# Reshaping a nanobody's interface with a Chloroflexota response regulator

A glutamine projects from a helix of the target, a response regulator transcription factor from a Chloroflexota bacterium, and every CDR of the starting nanobody reached it. Beside it lay an alanine-rich strand, and beyond that another helix bearing an arginine and a phenylalanine. All structures here were computed, and the effects on binding are estimates that no experiment has tested.

Target sequence: MHRILVVGERPEDVQALGSRLSSLGYEAAASSSEVTLALRAVIAFKPDVVIFNTEPGDGSKETFRLLERVSQLPIIVQGDDNSGDEMVAYLDEGAVGYVPKTATPTLLSARIAAIMRRSPQQLETGVIRAGNVTLDLERRHIHKNGSRVPLTPTEFKLLRTLAEHSGRPCSQKFLLQRVWGEDFVSCTHYLRLYMGYLRQKLEDDPKKPRLLVTDWGHGYRLIADYSRVAAPALQPAAQAAIA

Starting nanobody: QVQLVESGGGSVQAGGSLRLSCAASGNTFWIYAMGWFRQAPGKEREGVAALDRFGGTPYYADSVKGRFTVSLDNAKNTVYLQMNSLKPEDTALYYCAADQIYFFKRGLNPEFYEYWGQGTQVTVSA

Modelled complex:
């Protein structure tokens, strides 16, 4: 049974959401999103996922940033930003998903289940290689030519999704659903933007991608050597010889 | 940040009644639960009754069901314990407790309450 902590700025609203999640079979708790109270709740309840119910304004973003850094938990943001600007901001700060406040309990449950399936502890262990790039799923590290490349959580999630289907096209709809959620399957400009970010960091020439290619009309694909080698077998000396 | 002050304790003969009150002050906006615990000399603190601010069924210890009633006045941030048909074994120091984290099956576990009053003595003579 997964433990879900709901935090926000309106006590009755966050308790109501927690009650709905409890009726779906989750173990649930609720608290203020204020950092001191939220961290107390994390320590006391030990949740698997946090749902961060936002209100408009910079205060919620600051609180999210602090909580994300200290808790090390997957955080799904719940907000009502139809423009997408707040959604992108939260995803860039490390949110693992963004759902509308109007989301049904069924939609929210499906999103939680998807996040739980993608946990590094619930995914295959080891290292995935794509040319001169390696993805270390256990450490959540990306290496290019043996040197670590920092990725934002959203960039890592996008790259991991592509790596799990390496050699096969991933449609824009599929990628948007897996990385940003079902409600954002039409937001193709976010996907294009993040593919650009990944290419800048990982391609030798971002204007002529060899690893992260566009499949015209079908989406994107990671061109990879699918050798799955245990992390000890992919020692830095071996990777440096390949690079 | 939350302060709790109990009142209404005292001495009563078996079969009598008392009503305890506990007023919360400070950062009360985020209180989700309030309740009553008691501790007799030489015994562990035990839960008596509790309820959640935004609905739900109150929790009662088996030993007090049907005799005690817990209620909450949200406007006054005050929890009450109406104690009827008192028995000598109800003699204890009664503590008010509150918490700003809502647990959806908290029960009467004292570990889930962060804030505590200083207690009010209830003495029931035979």
């Amino acid at each position: 049974m997964h433990r879900i902590l709901v935090v926000g700025e309106r006590p009755e609203d966050v308790q109501a959401l927690g009650s709905r999640l409890s009726s779906l079979g989750y173990e649930a708790a609720a608290s203020s999103s204020e950092v001191t109270l939220a961290l107390r709740a994390v320590i006391a309840f030990k949740p698997d996922v946090v749902i961060f119910n936002t209100e408009p304004g910079d205060g919620s973003k600051e609180t999210f940033r602090l909580l994300e850094r200290v808790s090390q938990l997957p955080i799904i943001v719940q907000g009502d930003d139809n423009s997408g600007d707040e959604m992108v901001a939260y995803l860039d700060e490390g949110a693992v998903g963004y759902v509308p406040k109007t989301a049904t309990p069924t939609l929210l449950s499906a999103r939680i289940a998807a996040i739980m399936r993608r946990s590094p502890q619930q995914l295959e262990t080891g290292v995935i290689r794509a040319g001169n790039v390696t993805l270390d799923l256990e450490r959540r590290h990306i290496h290019k030519n043996g040197s670590r490349v920092p990725l934002t959580p959203t960039e890592f999630k996008l790259l991991r999704t592509l790596a799990e289907h390496s050699g096969r096209p991933c449609s824009q709809k599929f990628l948007l659903q897996r990385v940003w959620g079902e409600d954002f399957v039409s937001c193709t400009h976010y996907l294009r933007l993040y593919m650009g970010y990944l290419r800048q960091k990982l391609e030798d020439d971002p204007k002529k991608p060899r690893l992260l290619v566009t499949d015209w009309g079908h989406g994107y694909r990671l061109i990879a050597d699918y050798s799955r080698v245990a992390a000890p077998a992919l020692q830095p000396a071996a990777q440096a010889a390949i690079a | 940040q939350v302060q709790l002050v109990e009142s209404g304790g005292g001495s009563v003969q078996a079969g009598g009644s008392l009503r305890l009150s506990c007023a919360a002050s400070g950062n009360t906006f985020w209180i989700y639960a309030m309740g009553w615990f008691r501790q007799a000399p030489g015994k562990e603190r035990e839960g008596v009754a509790a309820l959640d601010r935004f609905g739900g069924t109150p929790y009662y210890a088996d030993s007090v069901k049907g005799r005690f009633t817990v209620s909450l006045d949200n406007a006054k941030n005050t929890v009450y314990l109406q104690m009827n048909s008192l028995k000598p074994e109800d003699t204890a120091l009664y503590y008010c407790a509150a918490d700003q984290i809502y647990f959806f099956k908290r029960g009467l576990n004292p570990e889930f309450y962060e804030y505590w009053g200083q207690g009010t003595q209830v003495t029931v003579s035979a």

Numbering runs sequentially along each chain, not by an antibody scheme. Binder residues F29, W30, Y32 and F54 gathered around target P11, close to that glutamine, Q15. In CDR3, Y102 and F104 made main-chain hydrogen bonds with the target strand at A30 and A28. Binder I101 and F103 leaned on the far helix, where D99 and E114 formed salt bridges with target R40. This design served as the first lead.

## Step 1: Q100N/F104G

The binder was altered by Q100N/F104G, and its predicted grip loosened greatly. Q100 had rested on target L37, while the F104 ring had covered G18, S19 and S22 on the helix and A28 and A29 on the strand. The variant could not be placed reliably on the target. Glycine removes that cover and makes the loop more flexible, a plausible cause, although Q100N may have contributed.

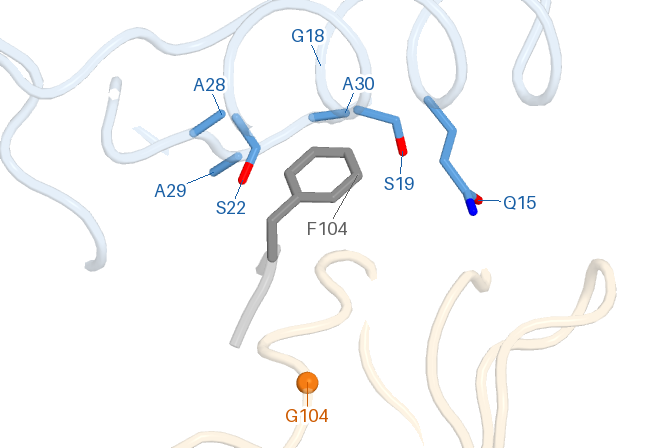
F104G is laid onto the earlier design's pose, with the old side chain in gray, the new residue in orange and target residues, including G18, S22 and A28, in blue. Throughout, dashed lines are the polar contacts of just the one model drawn; a bond that most other predictions lack is treated as absent in the text.

## Step 2: Y102F/F104G

For Y102F/F104G, predicted affinity went sharply down. Binder Y102 had lain against target Q15 and A30, and phenylalanine removed only its hydroxyl, yet again no dependable pose emerged. Sharing F104G with the previous variant made the glycine the natural suspect, though it was not tested alone.

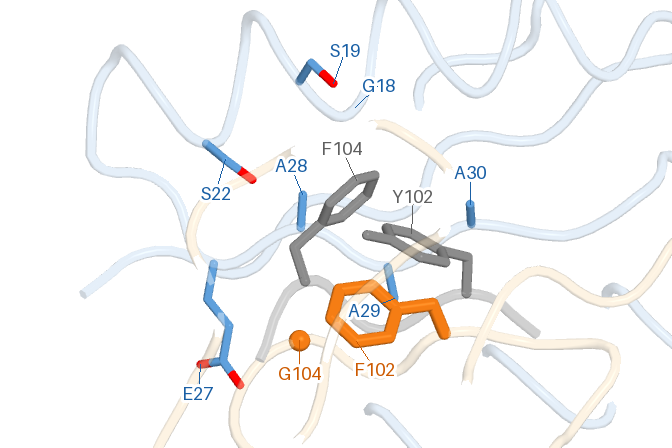
Y102F and F104G are shown with target G18, S19, S22 and the stretch from E27 to A30.

## Step 3: F54Y/F104L

F54Y/F104L was predicted to destabilize the complex. In CDR2, Y54 preserved the packing against target P11, E12 and Q15, as well as the backbone hydrogen bond to Q15, and binder W30 picked up target V14. L104, however, retained only S22 and lost the main-chain bond to A28. The visible damage was therefore at 104, suggesting that leucine sat poorly against the strand.

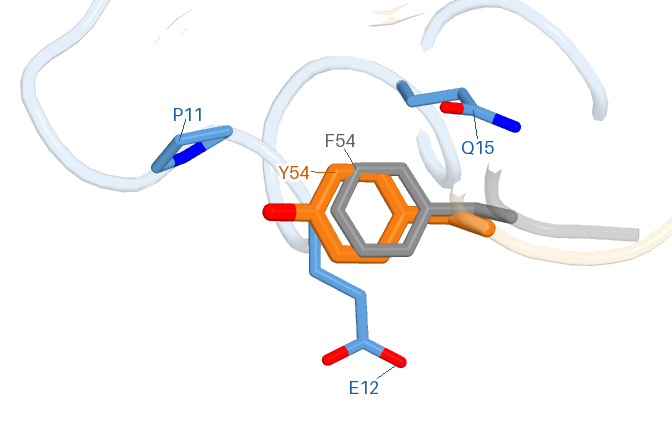
F54Y is shown beside target P11, E12 and Q15.

## Step 4: F103M

The short version for F103M was that predicted binding became much worse. Binder F103 had met target F45 ring to ring, and with methionine the model found no convincing arrangement. Since methionine is also hydrophobic, I would infer that the flat, rigid shape of the ring mattered.

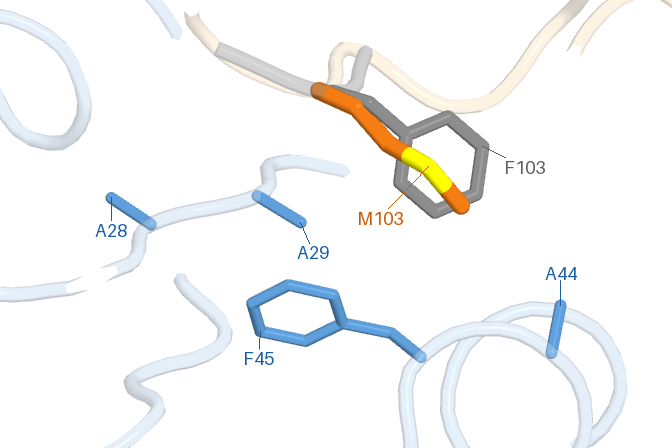
F103M is shown with target A28, A29, A44 and F45.

## Step 5: Y102N/F103W

Y102N/F103W was expected to make a looser binder than the current lead. N102 kept the main-chain bond to target A30 and hydrogen-bonded to Q15, while W103 reached A44 as well as F45. Next door, binder F104 gained contact with A30 but lost its main-chain bond to A28. The bulkier indole may have nudged the loop off the strand, although the two substitutions could not be separated.

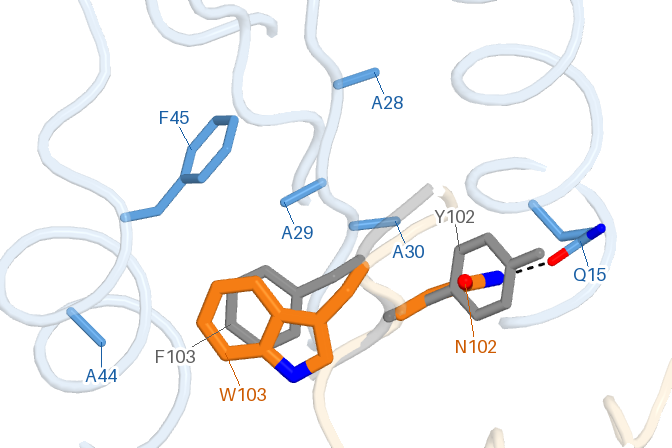
Y102N and F103W are shown among target Q15, A28, A30, A44 and F45.

## Step 6: F54N/I101E

The F54N/I101E variant was dropped, with far worse predicted binding. It gave no trustworthy pose, so only the old contacts offered clues. Asparagine removed the ring lying over target P11, E12 and Q15, and glutamate put a charge where I101 had nestled against R40 and A41. Even near an arginine, partly burying a carboxylate can be costly, but either substitution could have been responsible.

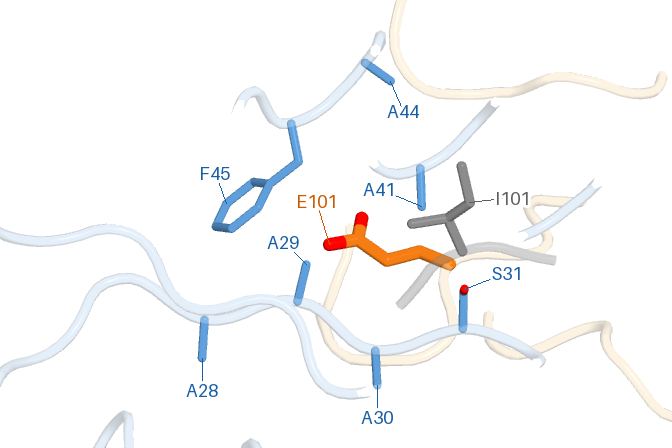
I101E is laid onto the earlier design's pose, near target A28 to S31, A41, A44 and F45.

## Step 7: I101M

With I101M alone, the binder's modeled grip slackened severely. No reliable pose remained to show what replaced the isoleucine's contacts with target R40 and A41. Hydrophobicity by itself seemed insufficient, perhaps because a longer, more flexible chain fitted the space badly.

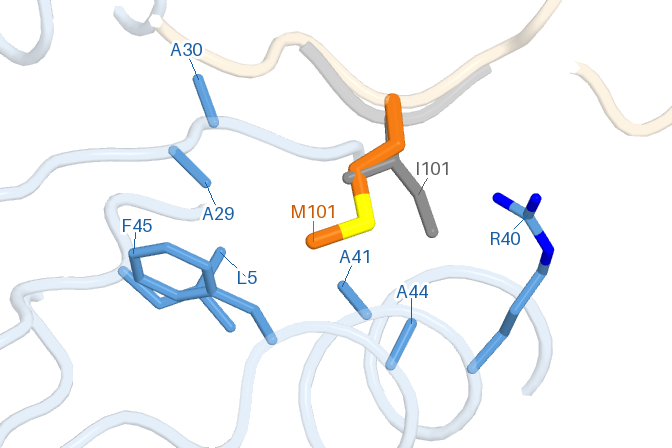
I101M is shown with target L5, A29, A30, R40, A41 and F45.

## Step 8: I101L

I101L sent predicted affinity far down. Leucine has the same volume as isoleucine, yet the fit against target R40 and A41 gave way to an uncertain placement of the binder. This pointed to shape: isoleucine branches at the beta carbon, which may both suit the surface and steady the loop. The starting design remained the current lead.

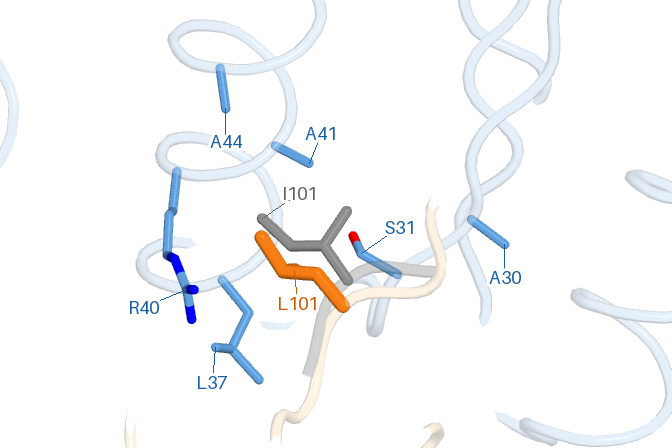
I101L is shown with target A30, S31, L37, R40, A41 and A44.

## Step 9: F104V

The computed outcome of F104V was a more stable complex, and the variant became the current lead. Valine covered less of the target than phenylalanine had, keeping S22 and A28 while giving up G18, S19 and A29, so the contacts alone did not explain the gain. It did preserve the main-chain bond to A28, which the leucine variant had lost. Beta-branched residues favor extended backbones, so valine may have supported strand pairing in a way that leucine and glycine did not.

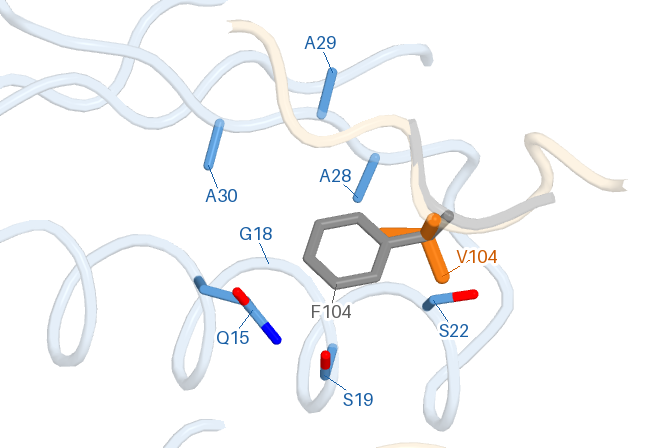
F104V is shown between target G18, S19 and S22 and the strand from A28 to A30.

## Step 10: Y32L/F103Y

In short, Y32L/F103Y was predicted to bind better, and both substitutions joined F104V in the current lead. In CDR1, L32 stayed against target P11 but gave up the tyrosine's hydrogen bond to that backbone and its contact with Q15. Y103 kept a ring against F45. Elsewhere, binder W30 gained target V14 and lost L37, and Y102 lost a hydrogen bond to S19. These exchanges offered no clear reason for the improvement, and neither substitution could be credited alone.

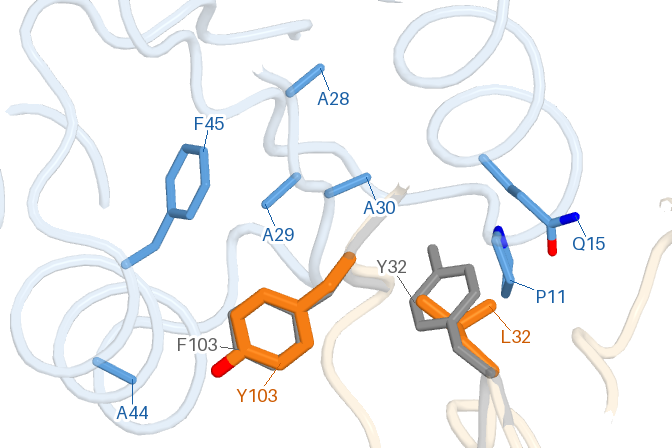
Y32L and F103Y are shown with target P11, Q15, A44, F45 and the strand from A28 to A30.

## Step 11: F29R/Y102D

F29R/Y102D was predicted to make a tighter binder than the current lead, and both substitutions were carried forward. R29 still touched target P11 and added a hydrogen bond to the backbone of E9. D102 gave up the tyrosine's packing against G18, S19 and A30, but held the main-chain bond to A30 and hydrogen-bonded to Q15. Binder L32 also settled against Q15 and A30, with its backbone bonding to Q15. The added polar contacts may have outweighed the lost aromatic surface. Still, N102 had bonded to Q15 in a variant that fared worse, so that bond was no guarantee.

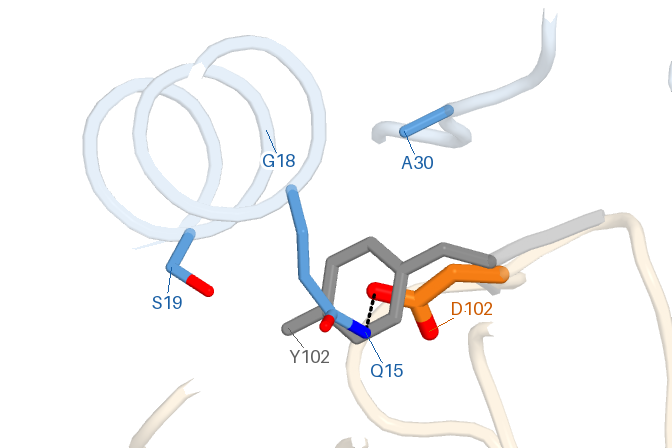
Y102D is shown with target Q15, G18, S19 and A30.

## Step 12: D52A/Q100V

The D52A/Q100V variant was predicted to bind worse and was set aside. D52 in CDR2 had pressed against target Q15, which alanine scarcely reached. Binder Q100 by now only grazed A30, S31, L37 and R40, and valine brushed the same residues except R40. Weaker support around Q15 or the loss of the polar glutamine at 100 could have accounted for the decline.

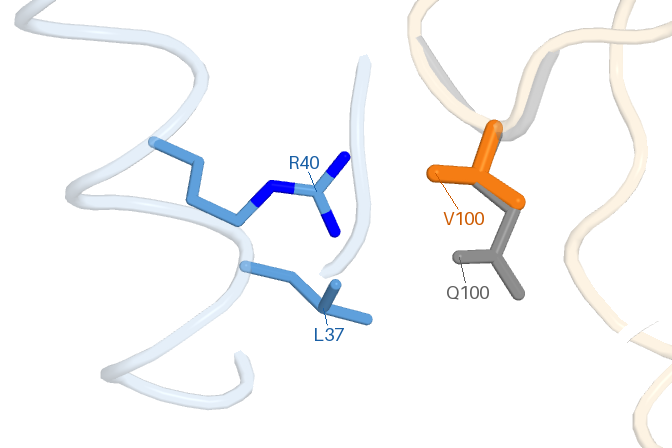
Q100V is shown near target L37 and R40.

## Step 13: G55I/Q100V

Altering the binder by G55I/Q100V loosened its expected grip, so the current lead stood. G55 in CDR2 had made no lasting contact, whereas isoleucine reached target Q15, A16 and S19. V100 again only skimmed the surface. Meanwhile, binder L32 lost target A30 and Y103 lost A44, so the new packing may have come at the expense of the existing fit. Q100V was common to this setback and the previous one, but was not isolated.

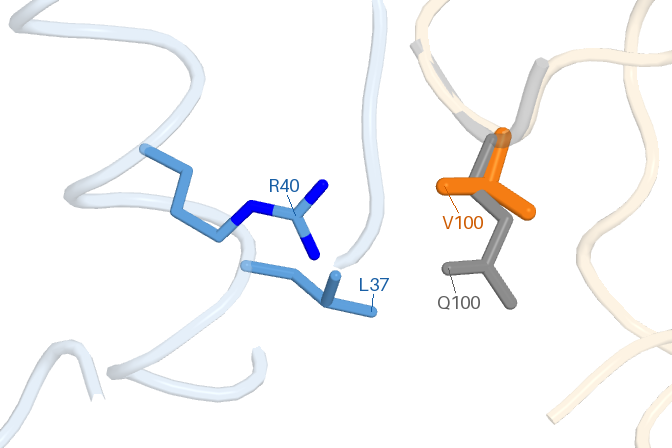
Q100V, from the G55I/Q100V variant, is shown beside target L37 and R40.

## Step 14: F54Y

For F54Y alone, predicted affinity was essentially flat, and the current lead kept its phenylalanine. Tyrosine maintained the packing against target P11 and E12 and the backbone hydrogen bond to Q15, though it no longer packed against Q15. This supported the reading that F104L caused the loss in step 3, allowing for the different background.

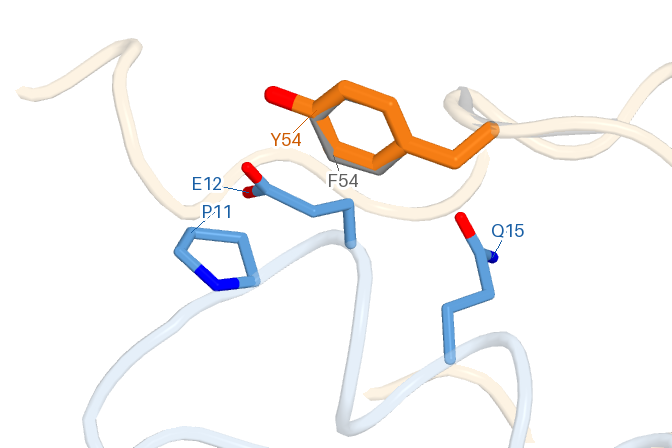
F54Y is shown against target P11, E12 and Q15.

## The best design

The best design carried F29R/Y32L/Y102D/F103Y/F104V. It was predicted to bind far better than the starting nanobody, and its interface was modeled with confidence.

Final sequence: QVQLVESGGGSVQAGGSLRLSCAASGNTRWILAMGWFRQAPGKEREGVAALDRFGGTPYYADSVKGRFTVSLDNAKNTVYLQMNSLKPEDTALYYCAADQIDYVKRGLNPEFYEYWGQGTQVTVSA

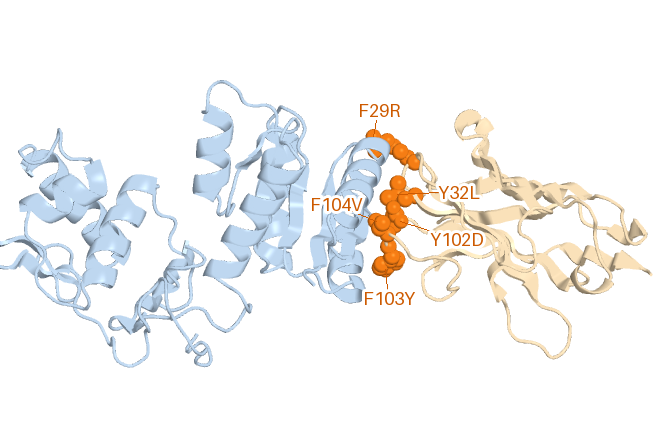
The whole final complex is shown with the target in pale blue, the binder in pale orange and the side chains that differ from the start as orange spheres.

## What this target wants from a binder

The predictions favored a CDR3 that paired with the target strand, with main-chain bonds from binder 102 to A30 and from 104 to A28. Neither position needed a large ring: valine served at 104, and aspartate at 102 when introduced with R29. Against the far helix, they favored isoleucine at binder 101, phenylalanine or tyrosine at 103 facing target F45, and a retained salt bridge from E114 to target R40.

Around target P11 and Q15, the preferred binder combined packing from W30, L32 and a phenylalanine or tyrosine at 54 with hydrogen bonds. These ran from R29 to the target's E9 backbone, and from D102 and the backbones of L32, R53 and F54 to Q15.

The clearest substitutions to avoid were methionine or leucine at binder 101 and methionine at 103. Glycine or leucine at 104, glutamate at 101, tryptophan at 103 and valine at 100 were also suspect, though seen only in pairs. Overall, the predictions favored well-fitted side chains and intact strand pairing over simply covering more of the target.